# Substitutions in a minibinder against a phage gp6-like connector protein

The starting design is a 66-residue minibinder whose three helices rest against a phage gp6-like head-tail connector protein from Bacillota. All structures and outcomes here are computed predictions, not assay measurements.

Target sequence: MTDLVKVKKDFITLSSLSEEEAGKYESLIYMETEYINSLLKNDGDENKNTVVFLCAARAYYQYVLTNQSEGITSFKAGDVSYSIDTSSNLENAKAICNFAFEQCTSLIKDKGFAFEAV

Starting design: GSSSPEVNVALALAAFLVKRFAEGEDEDDEEDKEFARRILRFMRKVAKGEVQEVIDEVEKLVDKKS

Predicted structure:
């Protein structure tokens, strides 16, 4: 089974929630993780970082869909601060989810699974 | 100007990597670095040449694991 501690860590990073707030979504994290694990060709792949991230990105998308969350709104790189336009955060979460799935396509039983992010 | 939706996705992933690699928790191994580089490659693709300076700064953070 995919390491839920790692999945929760990536979920916290994506959502910018505190550990305490993220704890409210452990059932969501578990459900998405269990679903992705059921799609894997080989059980040994469940601990790959690409699979961990996919589980977290899926949980994050569902969280954003139901909570209208903003996620990370700003960050620094070098000495410069950048802002993220959170009016499109659901689209951001969906795009991240699609990227994460693309990194896992060789690990998934059938690319014909209809996985629409809505 | 204002950022396009694609640039916003790149910035959101940049923020993820900064938080993942610079703010502190770390025990990075080669698998973590390899995955971060996949994210960086995607960021450059969707940004279509925009925000390259921020992507370069984030890449330096990923590479500083020495």
């Amino acid at each position: 089974m995919t390491d839920l501690v790692k999945v929760k860590k990536d979920f916290i990073t994506l959502s910018s929630l505190s550990e305490e707030e993220a704890g409210k979504y452990e059932s969501l994290i578990y459900m998405e993780t269990e679903y992705i694990n059921s799609l894997l060709k080989n059980d040994g792949d469940e601990n790959k970082n690409t699979v961990v991230f996919l589980c977290a990105a899926r949980a994050y998308y569902q969280y954003v869909l139901t909570n209208q969350s903003e996620g990370i709104t700003s960050f620094k790189a070098g000495d410069v601060s950048y802002s993220i336009d959170t009016s499109s955060n659901l689209e951001n979460a969906k795009a991240i989810c699609n990227f994460a799935f693309e990194q896992c396509t060789s690990l998934i039983k059938d690319k014909g699974f209809a996985f629409e992010a809505v | 100007g204002s950022s396009s939706p694609e640039v916003n996705v790149a910035l959101a992933l940049a923020a993820f990597l900064v938080k993942r690699f610079a703010e502190g928790e770390d025990e990075d191994d080669e698998e973590d670095k390899e995955f971060a580089r996949r994210i960086l490659r995607f960021m450059r693709k969707v940004a279509k040449g925009e925000v390259q300076e921020v992507i370069d700064e984030v890449e330096k953070l990923v590479d500083k694991k020495s």

Binder helix 1 supplies most of the interface, touching target residues that include Asp10, Thr13, Phe75 and Ile96. Helix 2 lies against target Asn49, Phe53 and Phe99, while helix 3 meets the target strands carrying Phe75, Ala77 and Tyr82. Each variant is built on and compared with the reference, the best design up to that point.

## p.Ala15Arg + p.Val54Leu

Is predicted binding enhanced by p.Ala15Arg + p.Val54Leu?

Result: Yes, greatly, and this variant becomes the reference. In helix 1, Ala15 touches target Ile72 and Phe75. The longer Arg15 lies against target Thr73, Phe75 and Ile84 and hydrogen-bonds to Ser16 and the Thr13 backbone. In helix 3, Leu54 keeps valine's contacts with target Phe75 and Tyr82. Arginine's hydrocarbon stem and polar tip seem well suited to its mixed site, although either substitution may contribute.

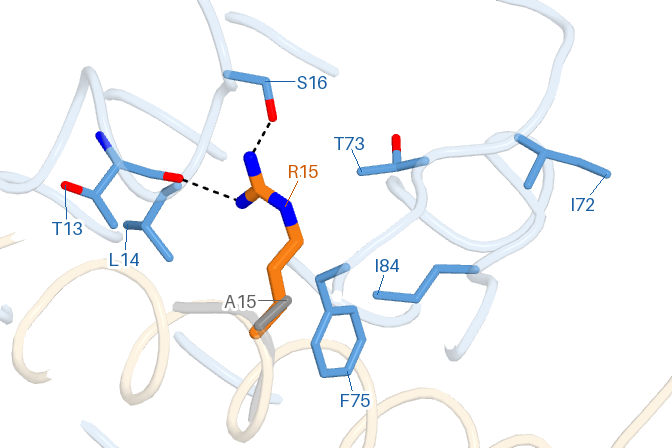
p.Ala15Arg near target Thr13, Ser16, Phe75 and Ile84, with the old side chain gray, the new one orange and target residues blue. Dashes in these pictures mark polar contacts in a single prediction; the discussion ignores those that don't recur across predictions.

## p.Val9Thr + p.Arg15Ala

Is the p.Val9Thr + p.Arg15Ala variant predicted to bind less well than the reference?

Result: Yes, less well. Alanine at position 15 gives up arginine's hydrogen bonds and its reach to target Ile84, a likely source of the decline. In helix 1, Thr9 trades valine's packing against target Asn92 for a hydrogen bond, which does not rescue the pair.

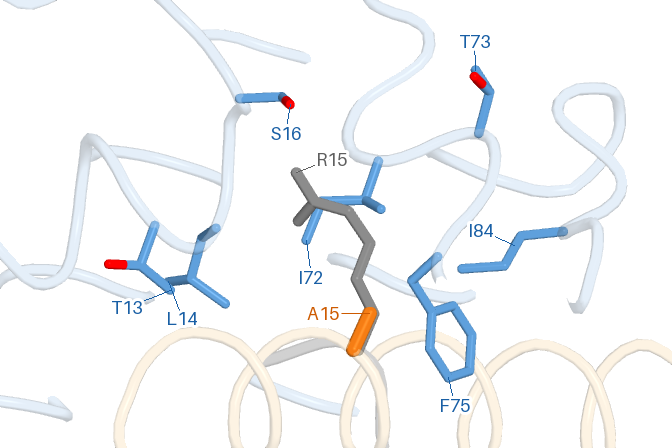
p.Arg15Ala near target Thr13, Ser16, Ile72 and Phe75.

## p.Phe35Tyr + p.Ile39Leu

Does p.Phe35Tyr + p.Ile39Leu affect modelled binding?

Result: It seems to: modelled binding weakens sharply. In helix 2, Tyr35 keeps phenylalanine's contacts with target Thr50, Phe53 and Gln103 but loses Phe99. Leu39 retains target Phe99 and adds Phe53. The added hydroxyl or altered branching may fit this aromatic patch poorly, but such modest contact changes do not explain so large a loss.

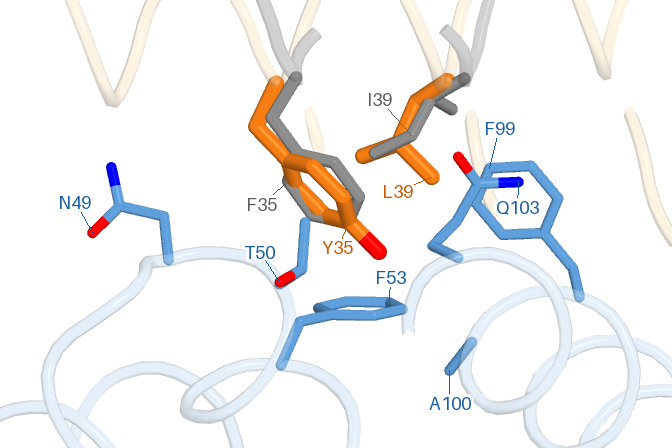
p.Phe35Tyr + p.Ile39Leu near target Thr50, Phe53, Phe99 and Gln103.

## p.Val9Thr + p.Ala14Asn + p.Arg20Ile

Is computed binding enhanced by p.Val9Thr + p.Ala14Asn + p.Arg20Ile?

Result: No, it is greatly diminished, and the binder cannot be placed reliably. In the reference, Val9 touches target Asn92 and Ala95, Ala14 sits against target Phe75, and Arg20 forms a salt bridge with target Asp10. Crowding the ring with asparagine or removing the charge pair could each unsettle helix 1.

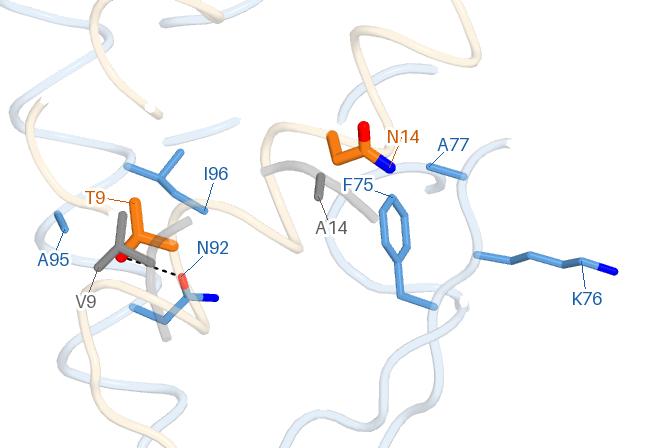
p.Val9Thr + p.Ala14Asn with target Phe75, Asn92 and Ala95.

## p.Phe16Tyr + p.Asp32Gln + p.Arg38Ile

Is the p.Phe16Tyr + p.Asp32Gln + p.Arg38Ile variant expected to bind less well than the reference?

Result: No, it is expected to bind better and becomes the reference. In helix 1, Tyr16 preserves the ring's contacts with target Asp10, Thr13, Leu14 and Phe53 and adds a hydrogen bond to Asp10. In helix 2, Ile38 settles against target Phe99 and Gln103, which arginine only grazes, while Gln32 loses aspartate's hydrogen bond to target Asn49. The new bond and nonpolar packing plausibly outweigh that loss.

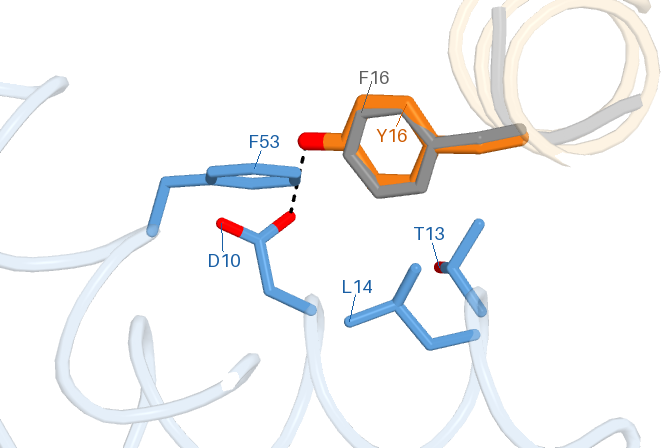
p.Phe16Tyr near target Asp10, Thr13, Leu14 and Phe53.

## p.Val7Leu + p.Leu11Lys + p.Phe42Tyr

Does p.Val7Leu + p.Leu11Lys + p.Phe42Tyr affect predicted binding?

Result: It seems to: predicted binding weakens. Leu11 in helix 1 rests on target Tyr82 and Ile84. Lysine keeps Ile84 and hydrogen-bonds to the target Ser83 backbone but leaves Tyr82, perhaps a poor trade at a hydrophobic site. Position 7 has no stable target contact before or after, and either ring at 42 meets target Phe99.

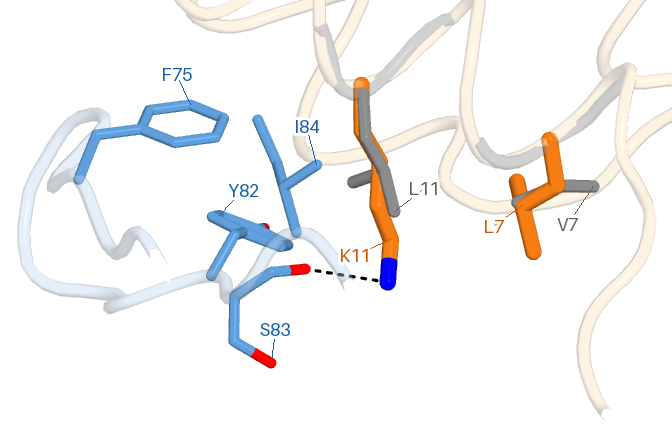
p.Leu11Lys + p.Val7Leu with target Tyr82, Ser83 and Ile84.

## p.Lys19Gln + p.Asp26Glu + p.Phe35Gln

Is modelled binding enhanced by p.Lys19Gln + p.Asp26Glu + p.Phe35Gln?

Result: No, it is essentially unaltered, and the reference stays. Gln19 touches target Thr13 as lysine does. Loop residue Glu26 gains a salt bridge to target Lys9 while binder Glu25 loses one. Gln35 keeps target Asn49 and Thr50 but loses Phe53 and Phe99, so the ring at 35 is either dispensable or compensated for here.

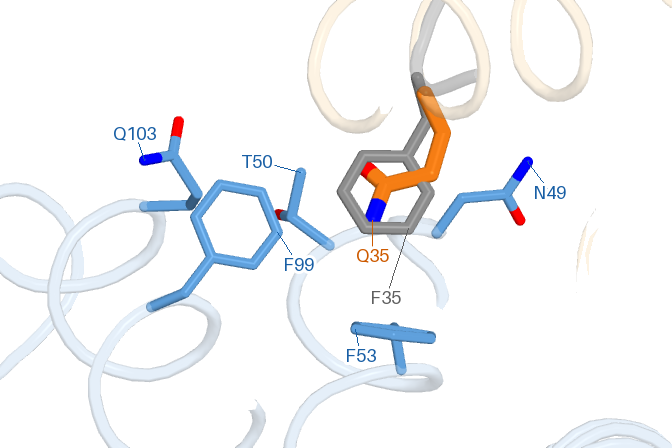
p.Phe35Gln with target Asn49, Thr50, Phe53 and Phe99.

## p.Arg15Glu + p.Arg20Lys + p.Leu54Asn

Is the p.Arg15Glu + p.Arg20Lys + p.Leu54Asn variant predicted to bind less well than the reference?

Result: Yes, far less well. Glu15 retains only target Phe75, and its carboxylate cannot donate the hydrogen bonds arginine makes. Polar Asn54 leaves target Phe75 and Tyr82 for Ala77. Lys20 preserves the salt bridge to target Asp10, though not the packing against Thr13, so the other two substitutions look more costly.

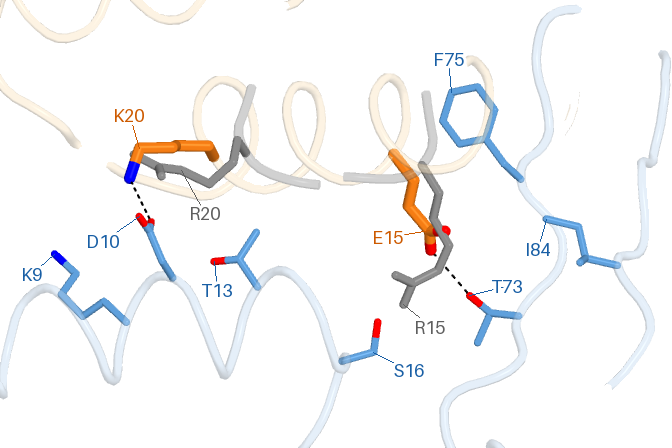
p.Arg15Glu + p.Arg20Lys with target Asp10, Thr13, Ser16 and Phe75.

## p.Ala14Ser + p.Tyr16Thr + p.Lys19Pro

Does p.Ala14Ser + p.Tyr16Thr + p.Lys19Pro affect computed binding?

Result: It seems to: computed binding weakens drastically, and no dependable bound arrangement emerges. In the reference, Ala14 meets target Phe75, Tyr16 spans target Asp10, Thr13, Leu14 and Phe53, and Lys19 touches target Thr13. Threonine is probably too small to replace the ring, and proline may distort helix 1.

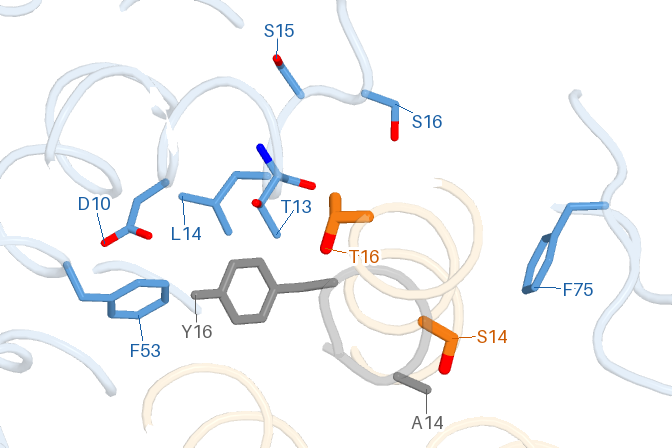
p.Tyr16Thr + p.Ala14Ser with target Asp10, Leu14, Phe53 and Phe75.

## p.Leu13Gln + p.Glu25Arg + p.Ile38Leu

Is predicted binding enhanced by p.Leu13Gln + p.Glu25Arg + p.Ile38Leu?

Result: No, it is diminished. Gln13 in helix 1 still touches target Ile96 but offers that nonpolar side chain a polar partner. Charge reversal at loop position 25 removes the salt bridge to target Lys9, and Leu38 only skims target Phe99 and Gln103, where isoleucine packs. Any of these could contribute.

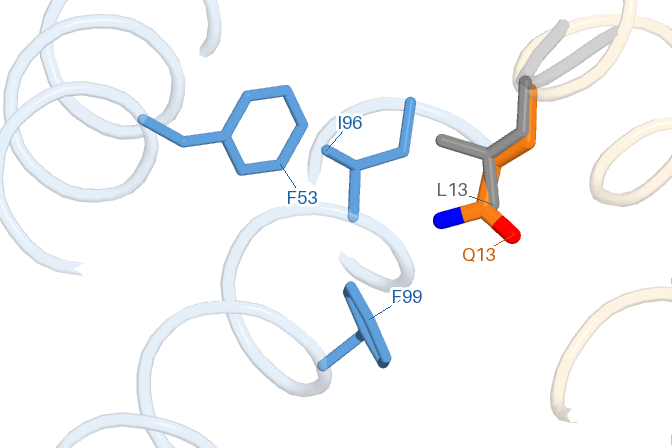
p.Leu13Gln with target Phe53, Ile96 and Phe99.

## p.Pro5Leu + p.Glu57Lys

Is the p.Pro5Leu + p.Glu57Lys variant expected to bind less well than the reference?

Result: Yes, less well. Early in helix 1, Leu5 rests on target Glu91, which proline hardly reaches. In helix 3, Glu57 lies against target Ala77 and Gly78, whereas lysine makes only glancing contacts. Binder Val18 also loses target Phe75, suggesting a looser fit along this strand.

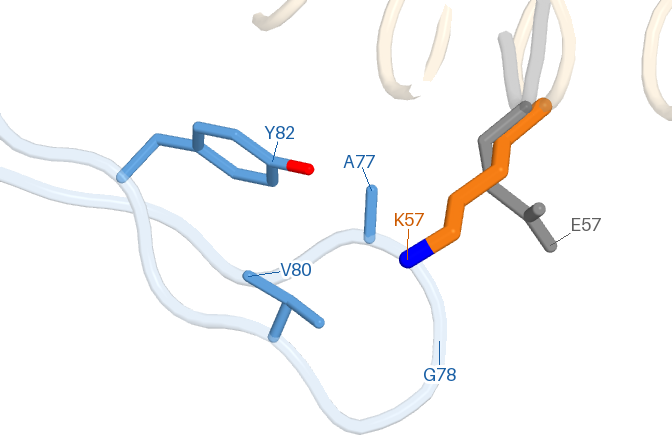
p.Glu57Lys with target Ala77, Gly78, Val80 and Tyr82.

## p.Asp28Val + p.Phe42Tyr

Does p.Asp28Val + p.Phe42Tyr affect modelled binding?

Result: It seems to: modelled binding improves, and this variant becomes the reference. Loop position 28 has no lasting target contact with either side chain, and Tyr42 in helix 2 meets target Phe99 as phenylalanine does. Elsewhere, binder Glu31 gains packing against target Asn49, and binder Glu25 loses its salt bridge. These contacts do not clearly explain the gain.

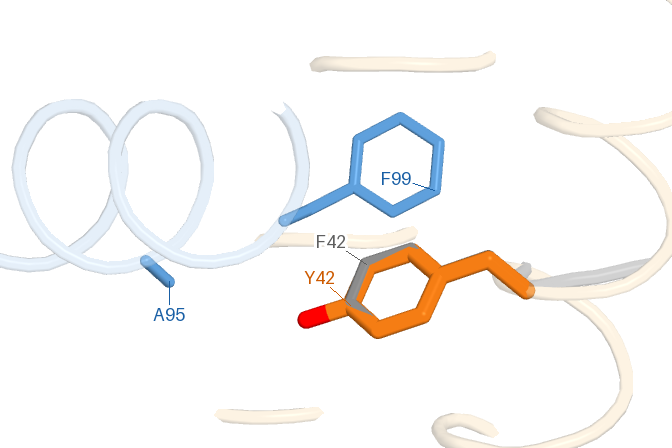
p.Phe42Tyr near target Ala95 and Phe99.

## p.Ser4Lys + p.Pro5Leu + p.Glu57Lys

Is computed binding enhanced by p.Ser4Lys + p.Pro5Leu + p.Glu57Lys?

Result: No, it is diminished. Unlike serine, loop residue Lys4 forms a salt bridge with target Asp85, and Leu5 contacts target Glu91 and Asn92. Lys57 hydrogen-bonds to the target Ala77 backbone but loses Gly78. Meanwhile binder Asn8, Ala12 and Leu13 lose their packing against target Ser88, Asn92 and Ile96, respectively, so the new contacts may come at the expense of helix 1's seating.

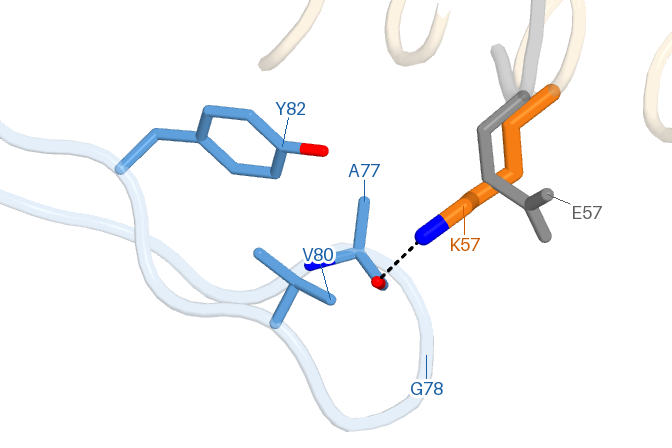
p.Glu57Lys near target Ala77, Gly78, Val80 and Tyr82.

## p.Leu11Lys + p.Gly24Asn

Is the p.Leu11Lys + p.Gly24Asn variant predicted to bind less well than the reference?

Result: Yes, less well. Lys11 again exchanges leucine's contact with target Tyr82 for a hydrogen bond to the Ser83 backbone. Asn24 only brushes target Lys9. The repetition casts suspicion on lysine, although replacing a flexible loop glycine could carry its own cost.

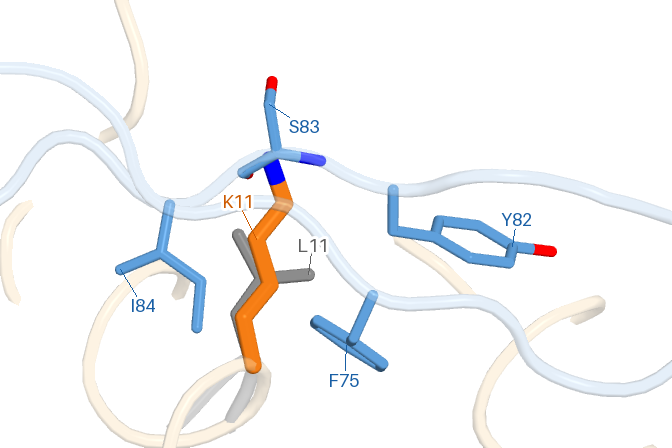
p.Leu11Lys with target Phe75, Tyr82, Ser83 and Ile84.

## p.Ala36Gly + p.Leu61Met

Does p.Ala36Gly + p.Leu61Met affect predicted binding?

Result: It doesn't appear to, and the reference stays. Position 36 in helix 2 makes no consistent target contact either way. In helix 3, Met61 reaches target Ala77, which leucine does not. That contact may be worth little, or glycine's poor helix-forming tendency may offset it.

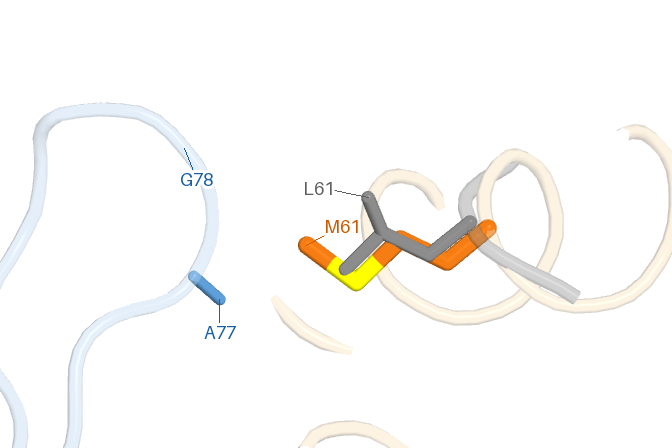
p.Leu61Met near target Ala77 and Gly78.

## p.Leu11Lys + p.Ala12Ile

Is modelled binding enhanced by p.Leu11Lys + p.Ala12Ile?

Result: No, it is greatly diminished. Here Lys11 keeps target Tyr82 and Ile84 and adds backbone hydrogen bonds, while Ile12 extends alanine's contact with target Asn92 to Ile84 and Ile96. However, binder Val9 loses target Ala95, and Arg15 loses its bond to the target Thr13 backbone. Extra bulk at 12 may wedge helix 1 out of position.

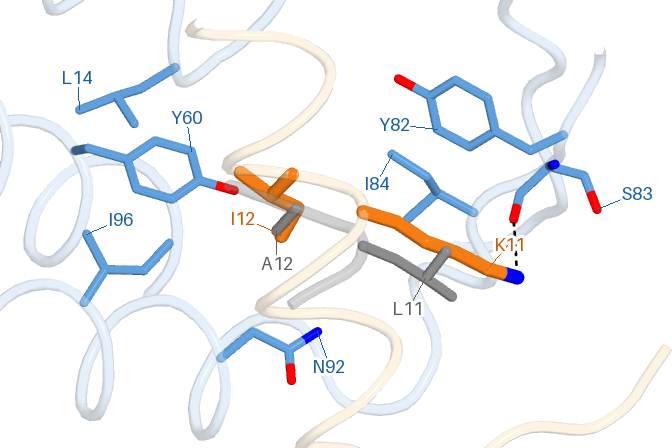
p.Leu11Lys + p.Ala12Ile with target Tyr82, Ile84, Asn92 and Ile96.

## p.Asn8Gln + p.Leu13Gly + p.Glu57Thr

Is the p.Asn8Gln + p.Leu13Gly + p.Glu57Thr variant expected to bind less well than the reference?

Result: Yes, less well. Gln8 keeps target Ser88 and adds a hydrogen bond to the Asp85 backbone. Gly13 gives up leucine's contact with target Ile96 and may loosen helix 1, while Thr57 holds target Ala77 but loses Gly78. The lost packing plausibly outweighs the added bond.

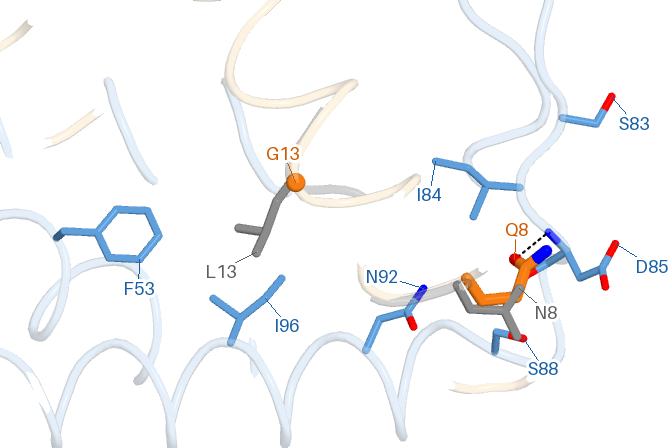
p.Asn8Gln + p.Leu13Gly with target Asp85, Ser88 and Ile96.

## The final design and what the target favors

The best design carries p.Ala15Arg + p.Phe16Tyr + p.Asp28Val + p.Asp32Gln + p.Arg38Ile + p.Phe42Tyr + p.Val54Leu. It is predicted to bind far better than the starting design, with a confidently modelled interface.

Final sequence: GSSSPEVNVALALARYLVKRFAEGEDEVDEEQKEFARIILRYMRKVAKGEVQELIDEVEKLVDKKS

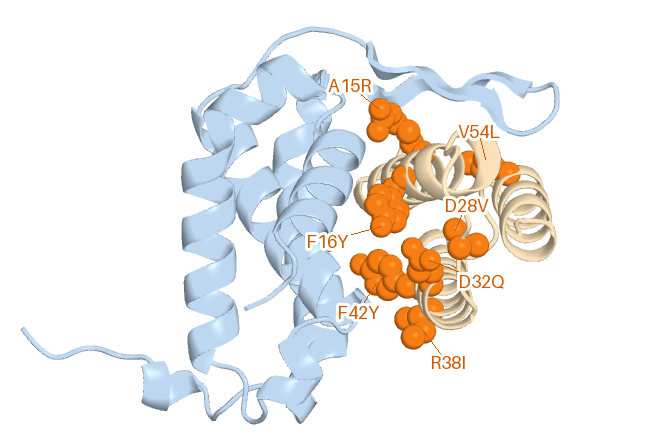
The final complex, with the target pale blue, the binder pale orange and side chains that differ from the start as orange spheres.

Because every variant combines substitutions, preferences at single positions are inferences. Helix 1 carries most of the interface, and there the predictions favor residues that both pack and hydrogen-bond: Arg15, linking target Phe75 and Ile84 with Thr13 and Ser16, and Tyr16, bonding to target Asp10. They also favor leucines at 11 and 13, small residues at 12 and 14, and probably a positive charge at 20 facing target Asp10.

On helix 2, the favored arrangement surrounds target Phe99 with Phe35, Ile38, Ile39 and Tyr42, although glutamine at 35 is tolerated in one combination. On helix 3, it places nonpolar Leu54 against target Phe75 and Tyr82, and Glu57 beside target Ala77 and Gly78.

The predictions disfavor variants with alanine or glutamate at 15, lysine at 11 or 57, bulk at 12, glycine at 13, proline at 19, polar residues at 13, 14 or 54, or Tyr35 paired with Leu39. Overall, they favor adding contacts only where the packing of helix 1 is preserved.